# Shaping a minibinder against a STY4528 family protein

The starting design is a 63-residue minibinder with three helices. Helices 1 and 3 make most of its contact with the target, a STY4528 family pathogenicity island replication protein from Enterobacteriaceae. All structures and outcomes here are computed predictions, untested by experiment.

Target sequence: MKSDDRLLFLGNPQQSVPKRLLLARNLSPRDKFAWQLLRLHARDDGSGVFPSYNDLQGWLSDQPEGEKASRSTVSNALMMLRITRWLSLCQRLRDEQSGRITGNLYALHDAPLTHADACRMDSEYLALLTACSRHRNRRIRNIAIGLLLTLHCGSTG

Starting design: NLAYYFFEELRKGNLGEEDVDRILEELKKFLKSKGMSKSDIDAVIKFFIKLYRKYREEEEEAQ

Co-folded model of the target and the binder:
Amino acid sequence: MKSDDRLLFLGNPQQSVPKRLLLARNLSPRDKFAWQLLRLHARDDGSGVFPSYNDLQGWLSDQPEGEKASRSTVSNALMMLRITRWLSLCQRLRDEQSGRITGNLYALHDAPLTHADACRMDSEYLALLTACSRHRNRRIRNIAIGLLLTLHCGSTG
Amino acid sequence: NLAYYFFEELRKGNLGEEDVDRILEELKKFLKSKGMSKSDIDAVIKFFIKLYRKYREEEEEAQ
């Protein structure tokens, strides 16, 4: 269950929690707290280890001393951070000997990237955004549709 | 934070190939000193090289 994913912080290390995150209208409080949990584990030198789903399930639960959040609750929060460009999938990690993908390199940002920067950093971003526009979760679907509409209407992210 | 510096300078278009080589070599040394595995270091470096190439292609098209 332990994640092999790496988590890089590509933001100002002097900043604890960005005002823009807290005031964002396209993120839920749980999404914003997910960002903060990732910030706690992200390293500005690239040595950070992405928290496991099991740990995130506990930390993102609405139930004090109670049941963990579901895996889909965690997945949905991380998906929101990715489509809103606060989190990027940067690189697949491979074991050179076996050729198997062993994990991912993620980058956490202290402000949402522009669409252009997100696409440069995450080659799967547009495909992800398109898939999320058909997501069964209404919150993800609606935000993804809105993001796609702004992309088609403007060239400046 | 060397990675953050690299990313910010890259977005500004301030980096040439020799600058990138120097910064990435410094980043390798730093990550090695933190005990990061060679394969993970290589993945981070590969990511930044890929990113540099993407920004370079855009700059060349703008010329």

Binder helix 1 lies against target Leu10, Leu113 and Met121, while helix 2 meets the target loop around Asp45. Helix 3 crosses the target strands bearing Leu8, Cys90 and Leu105 and reaches the helix bearing Arg120. Every replacement below is in the binder, and each mutant is compared with the current lead, the best design up to that point.

## Helices 1 and 3 at the nonpolar surface

What does Phe48Tyr + Lys50Pro do in helix 3? The modelled interface deteriorates sharply. Binder Phe48 rests on target Leu8 and binder Lys50 hydrogen-bonds to the backbone of target Cys90, but the mutant cannot be placed reliably. Proline may disrupt the helix, though the added hydroxyl could also contribute.

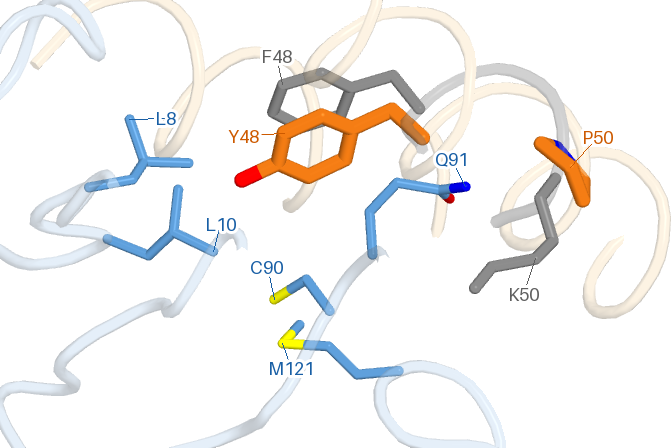
Phe48Tyr + Lys50Pro is laid onto the earlier pose, with old side chains gray, new ones orange and target residues, including Leu8 and Cys90, blue. Dashes in these pictures mark polar contacts in a single prediction; only those that persist from model to model count as bonds in the text.

How does Phe7Ala + Phe48Met fare? The modelled interface deteriorates. Helix 1 loses the ring lying against target Leu10, Leu113 and Met121, and helix 3 loses the one against target Leu8. Reduced nonpolar contact is a plausible cause, but the mutant's placement is too uncertain to tell.

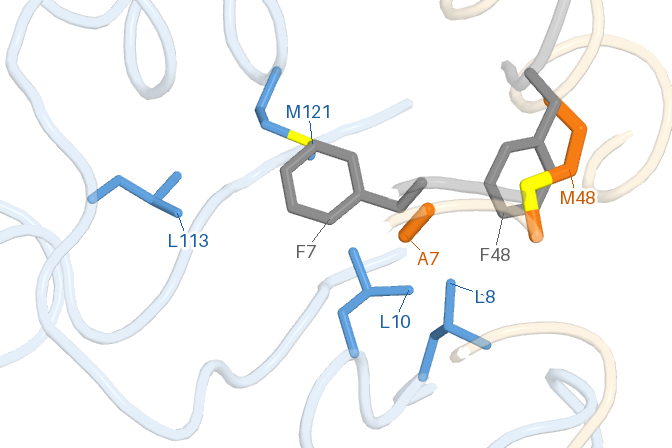
Phe7Ala + Phe48Met is shown with target Leu8, Leu10, Leu113 and Met121.

## Helix 1 and the target loops

What follows from Ala3Leu in helix 1? The modelled interface improves, and this mutant becomes the current lead. Alanine only grazes the target, whereas leucine settles against target Leu10 and Gly46, probably filling spare room with nonpolar surface. Other contacts shift too, with binder Lys34 gaining a salt bridge to target Asp45.

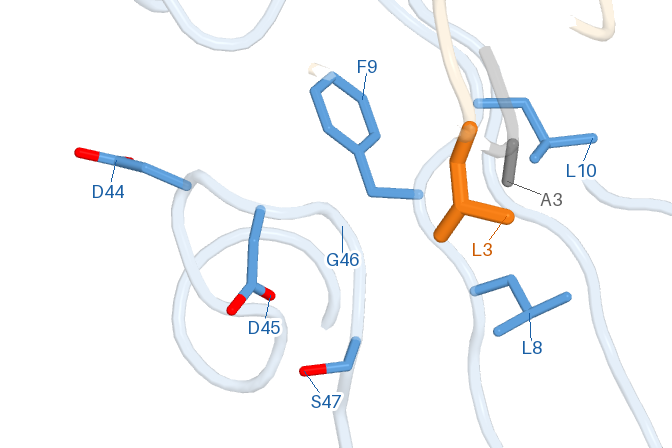
Ala3Leu is shown with target Leu8, Leu10, Asp44 and Gly46.

Does Asn1Gly + Lys46Glu make a difference? The modelled interface holds steady, and the lead is retained. Glycine gives up the N-terminal asparagine's hydrogen bonds to the backbone of target Asp44 and Asp45, suggesting that they add little. At binder position 46, lysine and glutamate alike only brush target Gln91.

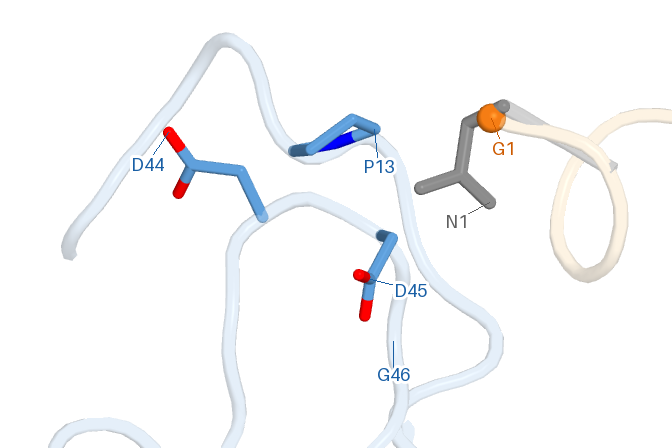
Asn1Gly appears beside target Pro13, Asp44 and Asp45.

What about Phe7Val + Lys34Tyr? This pair makes the modelled interface deteriorate. Valine keeps contact with target Leu10 but falls short of Leu113 and Met121. In helix 2, tyrosine trades the salt bridge to target Asp45 for contact with target Arg43. Either loss could be responsible.

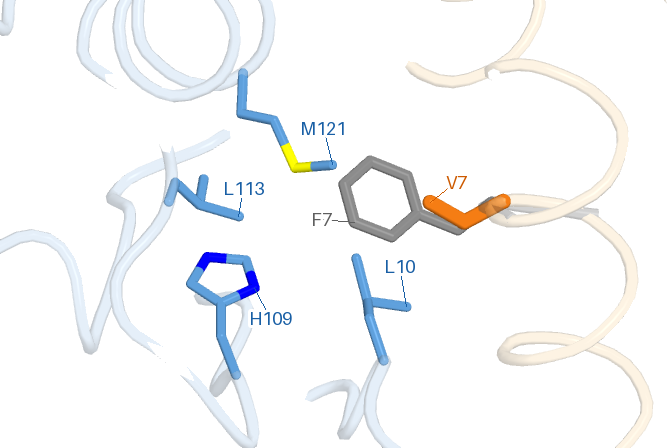
Phe7Val is drawn with target Leu10, Leu113 and Met121.

What happens with Tyr4Ile? The modelled interface deteriorates greatly. Tyrosine lies along the target loop from Gly11 to Pro13, while isoleucine meets only target Leu10 and Gly11. Neighbouring binder residues lose contacts as well, so the flat ring may help seat the start of helix 1.

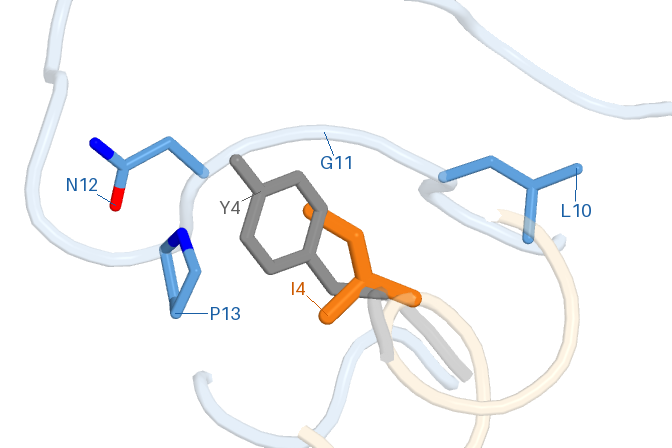
Tyr4Ile appears beside the target loop from Leu10 to Pro13.

Where does Phe7Trp + Lys54Gly take the design? The modelled interface improves, and both replacements join Ala3Leu in the lead. Tryptophan lies against target Leu113 and Met121, though here it loses contact with Leu10. Glycine, in helix 3, gives up a hydrogen bond to the backbone of target Arg120. The broader ring may suit the nonpolar patch, but neither replacement is tested alone.

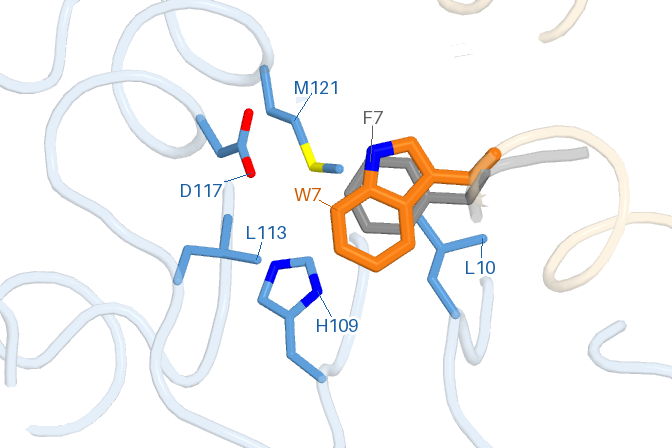
Phe7Trp is shown with target Leu10, Leu113, Asp117 and Met121.

What comes of Leu3Met + Asp42Asn? The modelled interface improves, and the lead takes on both. Methionine keeps the contacts that leucine now makes with target Leu8 and Gly46 and adds Ser47, perhaps through its longer, flexible chain. Binder position 42 goes from no lasting contact to skimming target Glu96. Removing a negative charge near that glutamate might also help.

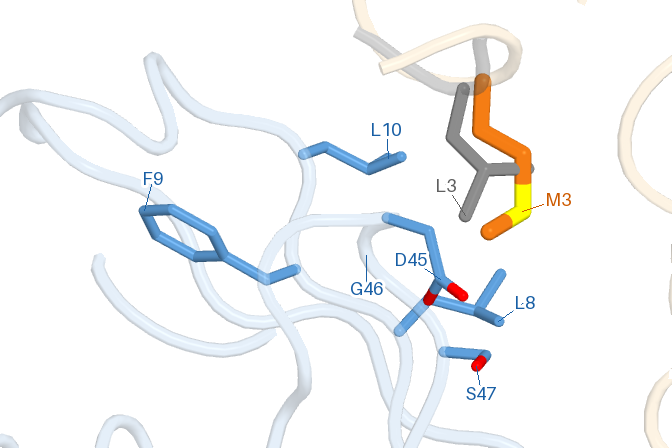
Leu3Met is drawn with target Leu8, Gly46 and Ser47.

## The edges of the site

How does Lys46Glu + Glu58Asp affect helix 3? The modelled interface is essentially unchanged, so neither is kept. Binder position 46 loses most of its contact with target Gln91, apparently at little cost, while the shorter acid at 58 preserves the salt bridge to target Arg120.

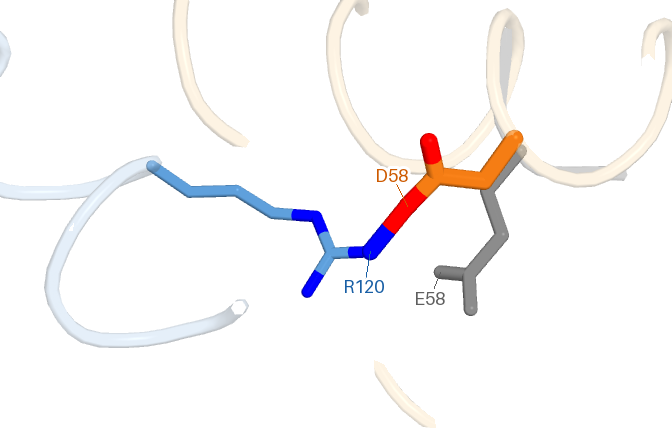
Glu58Asp appears beside target Arg120.

What does Met3Ser + Tyr4Asn do in helix 1? The modelled interface deteriorates severely. Serine hydrogen-bonds to the backbone of target Asp44, and asparagine to that of target Leu10 and Gly11. However, methionine's contacts with target Leu8, Gly46 and Ser47 vanish, as does tyrosine's with target Asn12. The new bonds seem a poor exchange for bulky side chains that exclude water.

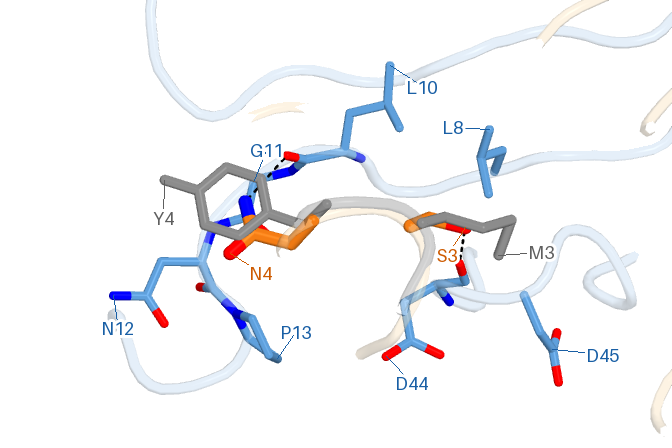
Met3Ser + Tyr4Asn is shown with target Leu8, Leu10, Gly11 and Asp44.

## Helix 3, the target strands and their surroundings

What is the effect of Phe47Ala + Gly54Ser? The modelled interface deteriorates by a wide margin. Binder Phe47 nestles among target Leu8, Leu10, Cys90, Gln91 and Met121, whereas alanine scarcely reaches Cys90 and Gln91. Serine adds contact with target Arg120, so the missing ring is the likelier cause.

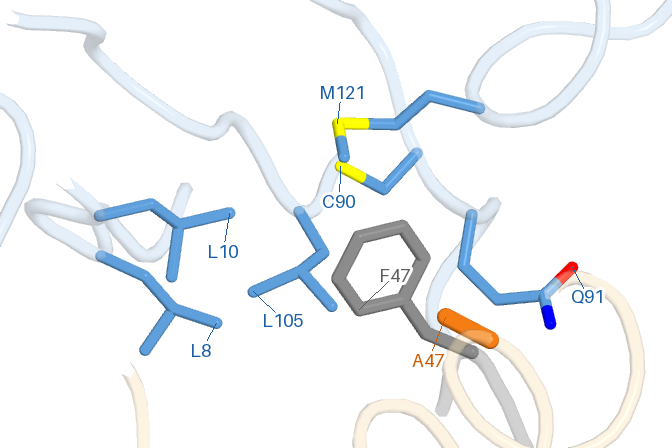
Phe47Ala is drawn with target Leu8, Leu10, Cys90, Gln91 and Met121.

How does Phe30Trp + Lys50Asp turn out? Here the modelled interface deteriorates. Tryptophan in helix 2 gains a hydrogen bond to target Asp45, but binder Lys34 loses its salt bridge there. Aspartate forfeits lysine's hydrogen bonds to the backbone of target Cys90 and Met121. A carboxylate cannot donate to backbone carbonyls, which may explain part of the decline.

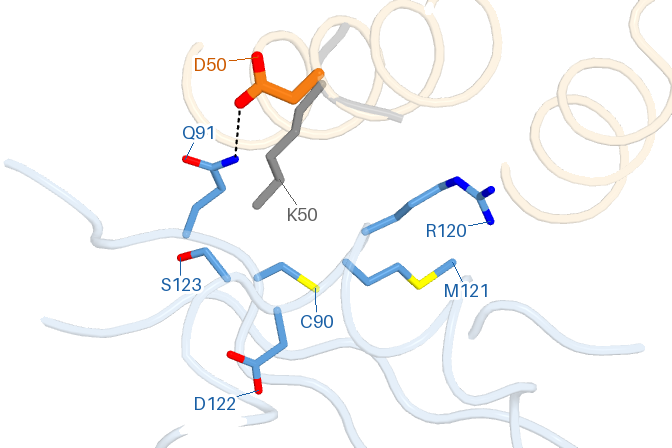
Lys50Asp appears with target Cys90, Gln91 and Met121.

What does Phe47Leu do alone? The modelled interface deteriorates. Leucine retains contact with target Cys90 and Met121 but misses Leu8, Leu10 and Gln91. Being nonpolar is apparently not enough at this position, where the breadth of a ring can span the whole patch.

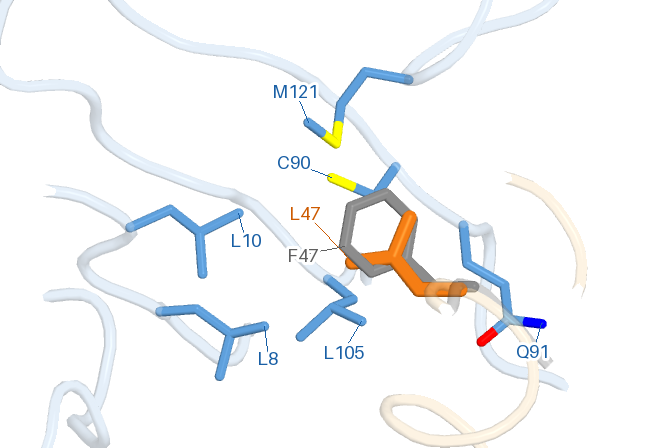
Phe47Leu is shown among target Leu8, Leu10, Cys90 and Met121.

Does Asn1Thr + Asp40Gly shift the balance? The modelled interface stays about level, and the lead stands. Threonine keeps contact with target Pro13 and adds Asp44, while glycine loses the salt bridge to target Arg6. New contacts, including binder Ala43 against target Leu93 and Leu105, may compensate.

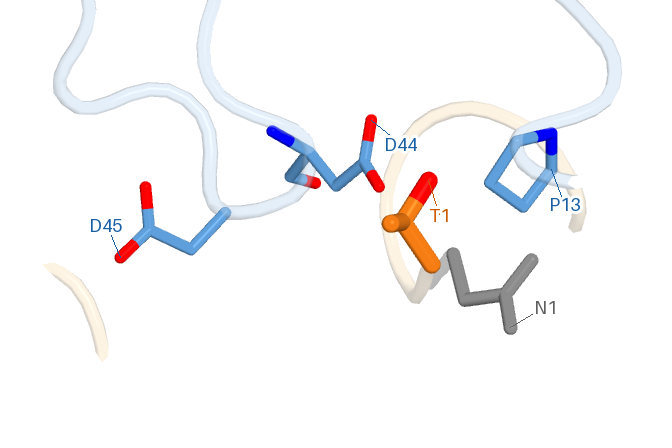
Asn1Thr is drawn beside target Pro13, Asp44 and Asp45.

What results from Lys50Arg? The modelled interface changes little, and lysine stays. Arginine preserves the hydrogen bonds to the backbone of target Cys90 and Met121 and adds others to target Arg120 and Gln91. Binder Val44 and Phe47 lose some contact, possibly offsetting that gain. Either long, positive donor seems to serve.

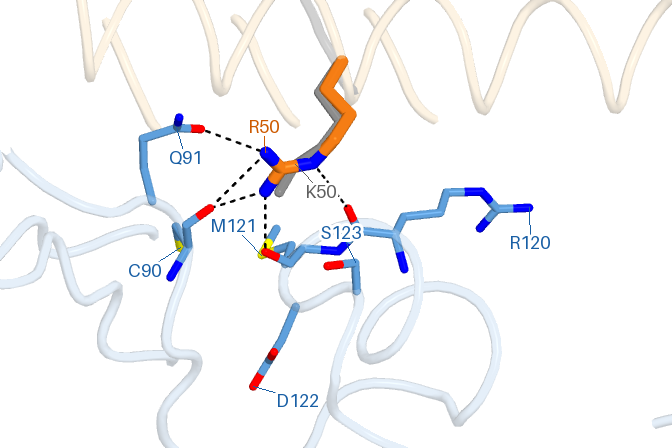
Lys50Arg is shown with target Cys90, Gln91, Arg120 and Met121.

How does Lys29Arg + Glu58Asp compare? The modelled interface is much the same, and neither is adopted. Binder position 29, in helix 2, makes no persistent target contact with either side chain. Aspartate at 58 again maintains the salt bridge to target Arg120.

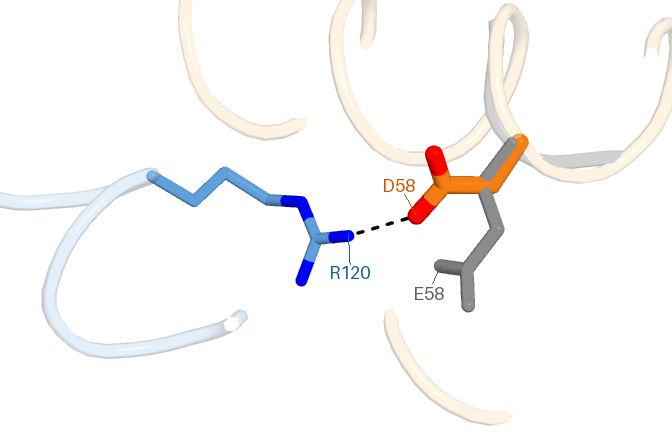
Glu58Asp is drawn with target Arg120.

What happens with Phe47Leu + Glu58Lys? The modelled interface deteriorates. Leucine again misses target Leu8, Leu10 and Gln91, and lysine puts a positive charge beside target Arg120, although binder Arg11 gains a salt bridge to target Asp117. Since Phe47Leu alone is also a setback, the cost of the charge reversal is unclear.

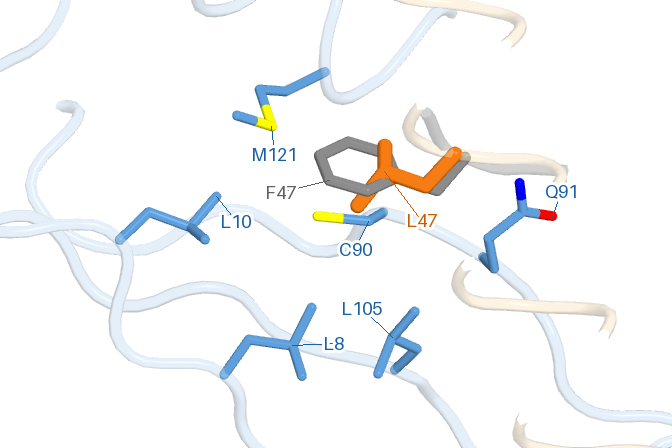
Phe47Leu appears with target Leu8, Leu10, Gln91 and Met121.

## The whole interface

The best design overall carries Ala3Met + Phe7Trp + Asp42Asn + Lys54Gly. Its modelled interface improves greatly on the starting one and is predicted with confidence.

Final design: NLMYYFWEELRKGNLGEEDVDRILEELKKFLKSKGMSKSDINAVIKFFIKLYRGYREEEEEAQ

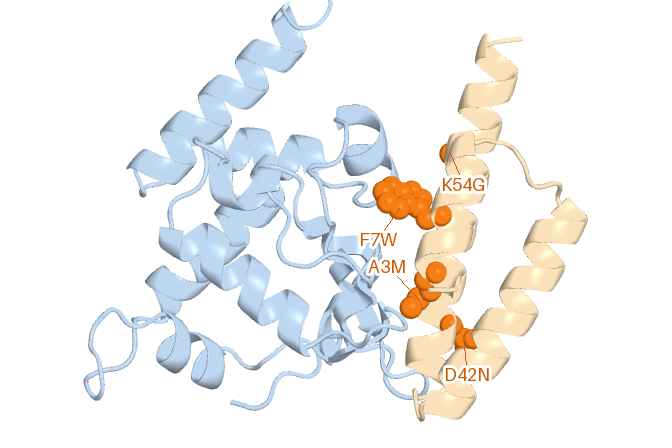
The whole complex shows the target in pale blue and the binder in pale orange, with side chains that differ from the start as orange spheres.

The predictions favor large side chains covering the target's nonpolar surface. On binder helix 1, that means methionine or leucine at 3 near target Leu8 and Gly46, tyrosine at 4 along the target loop around Gly11, and probably a large aromatic at 7 against target Leu113 and Met121. On helix 3, they favor phenylalanine at 47 and a long, positive donor at 50 for the backbone of target Cys90 and Met121. Either acid at 58 pairs with target Arg120, and binder positions 1, 29, 40 and 46 appear tolerant.

The predictions argue most directly against removing the rings at binder positions 4 and 47. Paired replacements also caution against small side chains at 3 or 7 and against proline or aspartate at 50. On this target, extra hydrogen bonds are not expected to make up for lost nonpolar contact.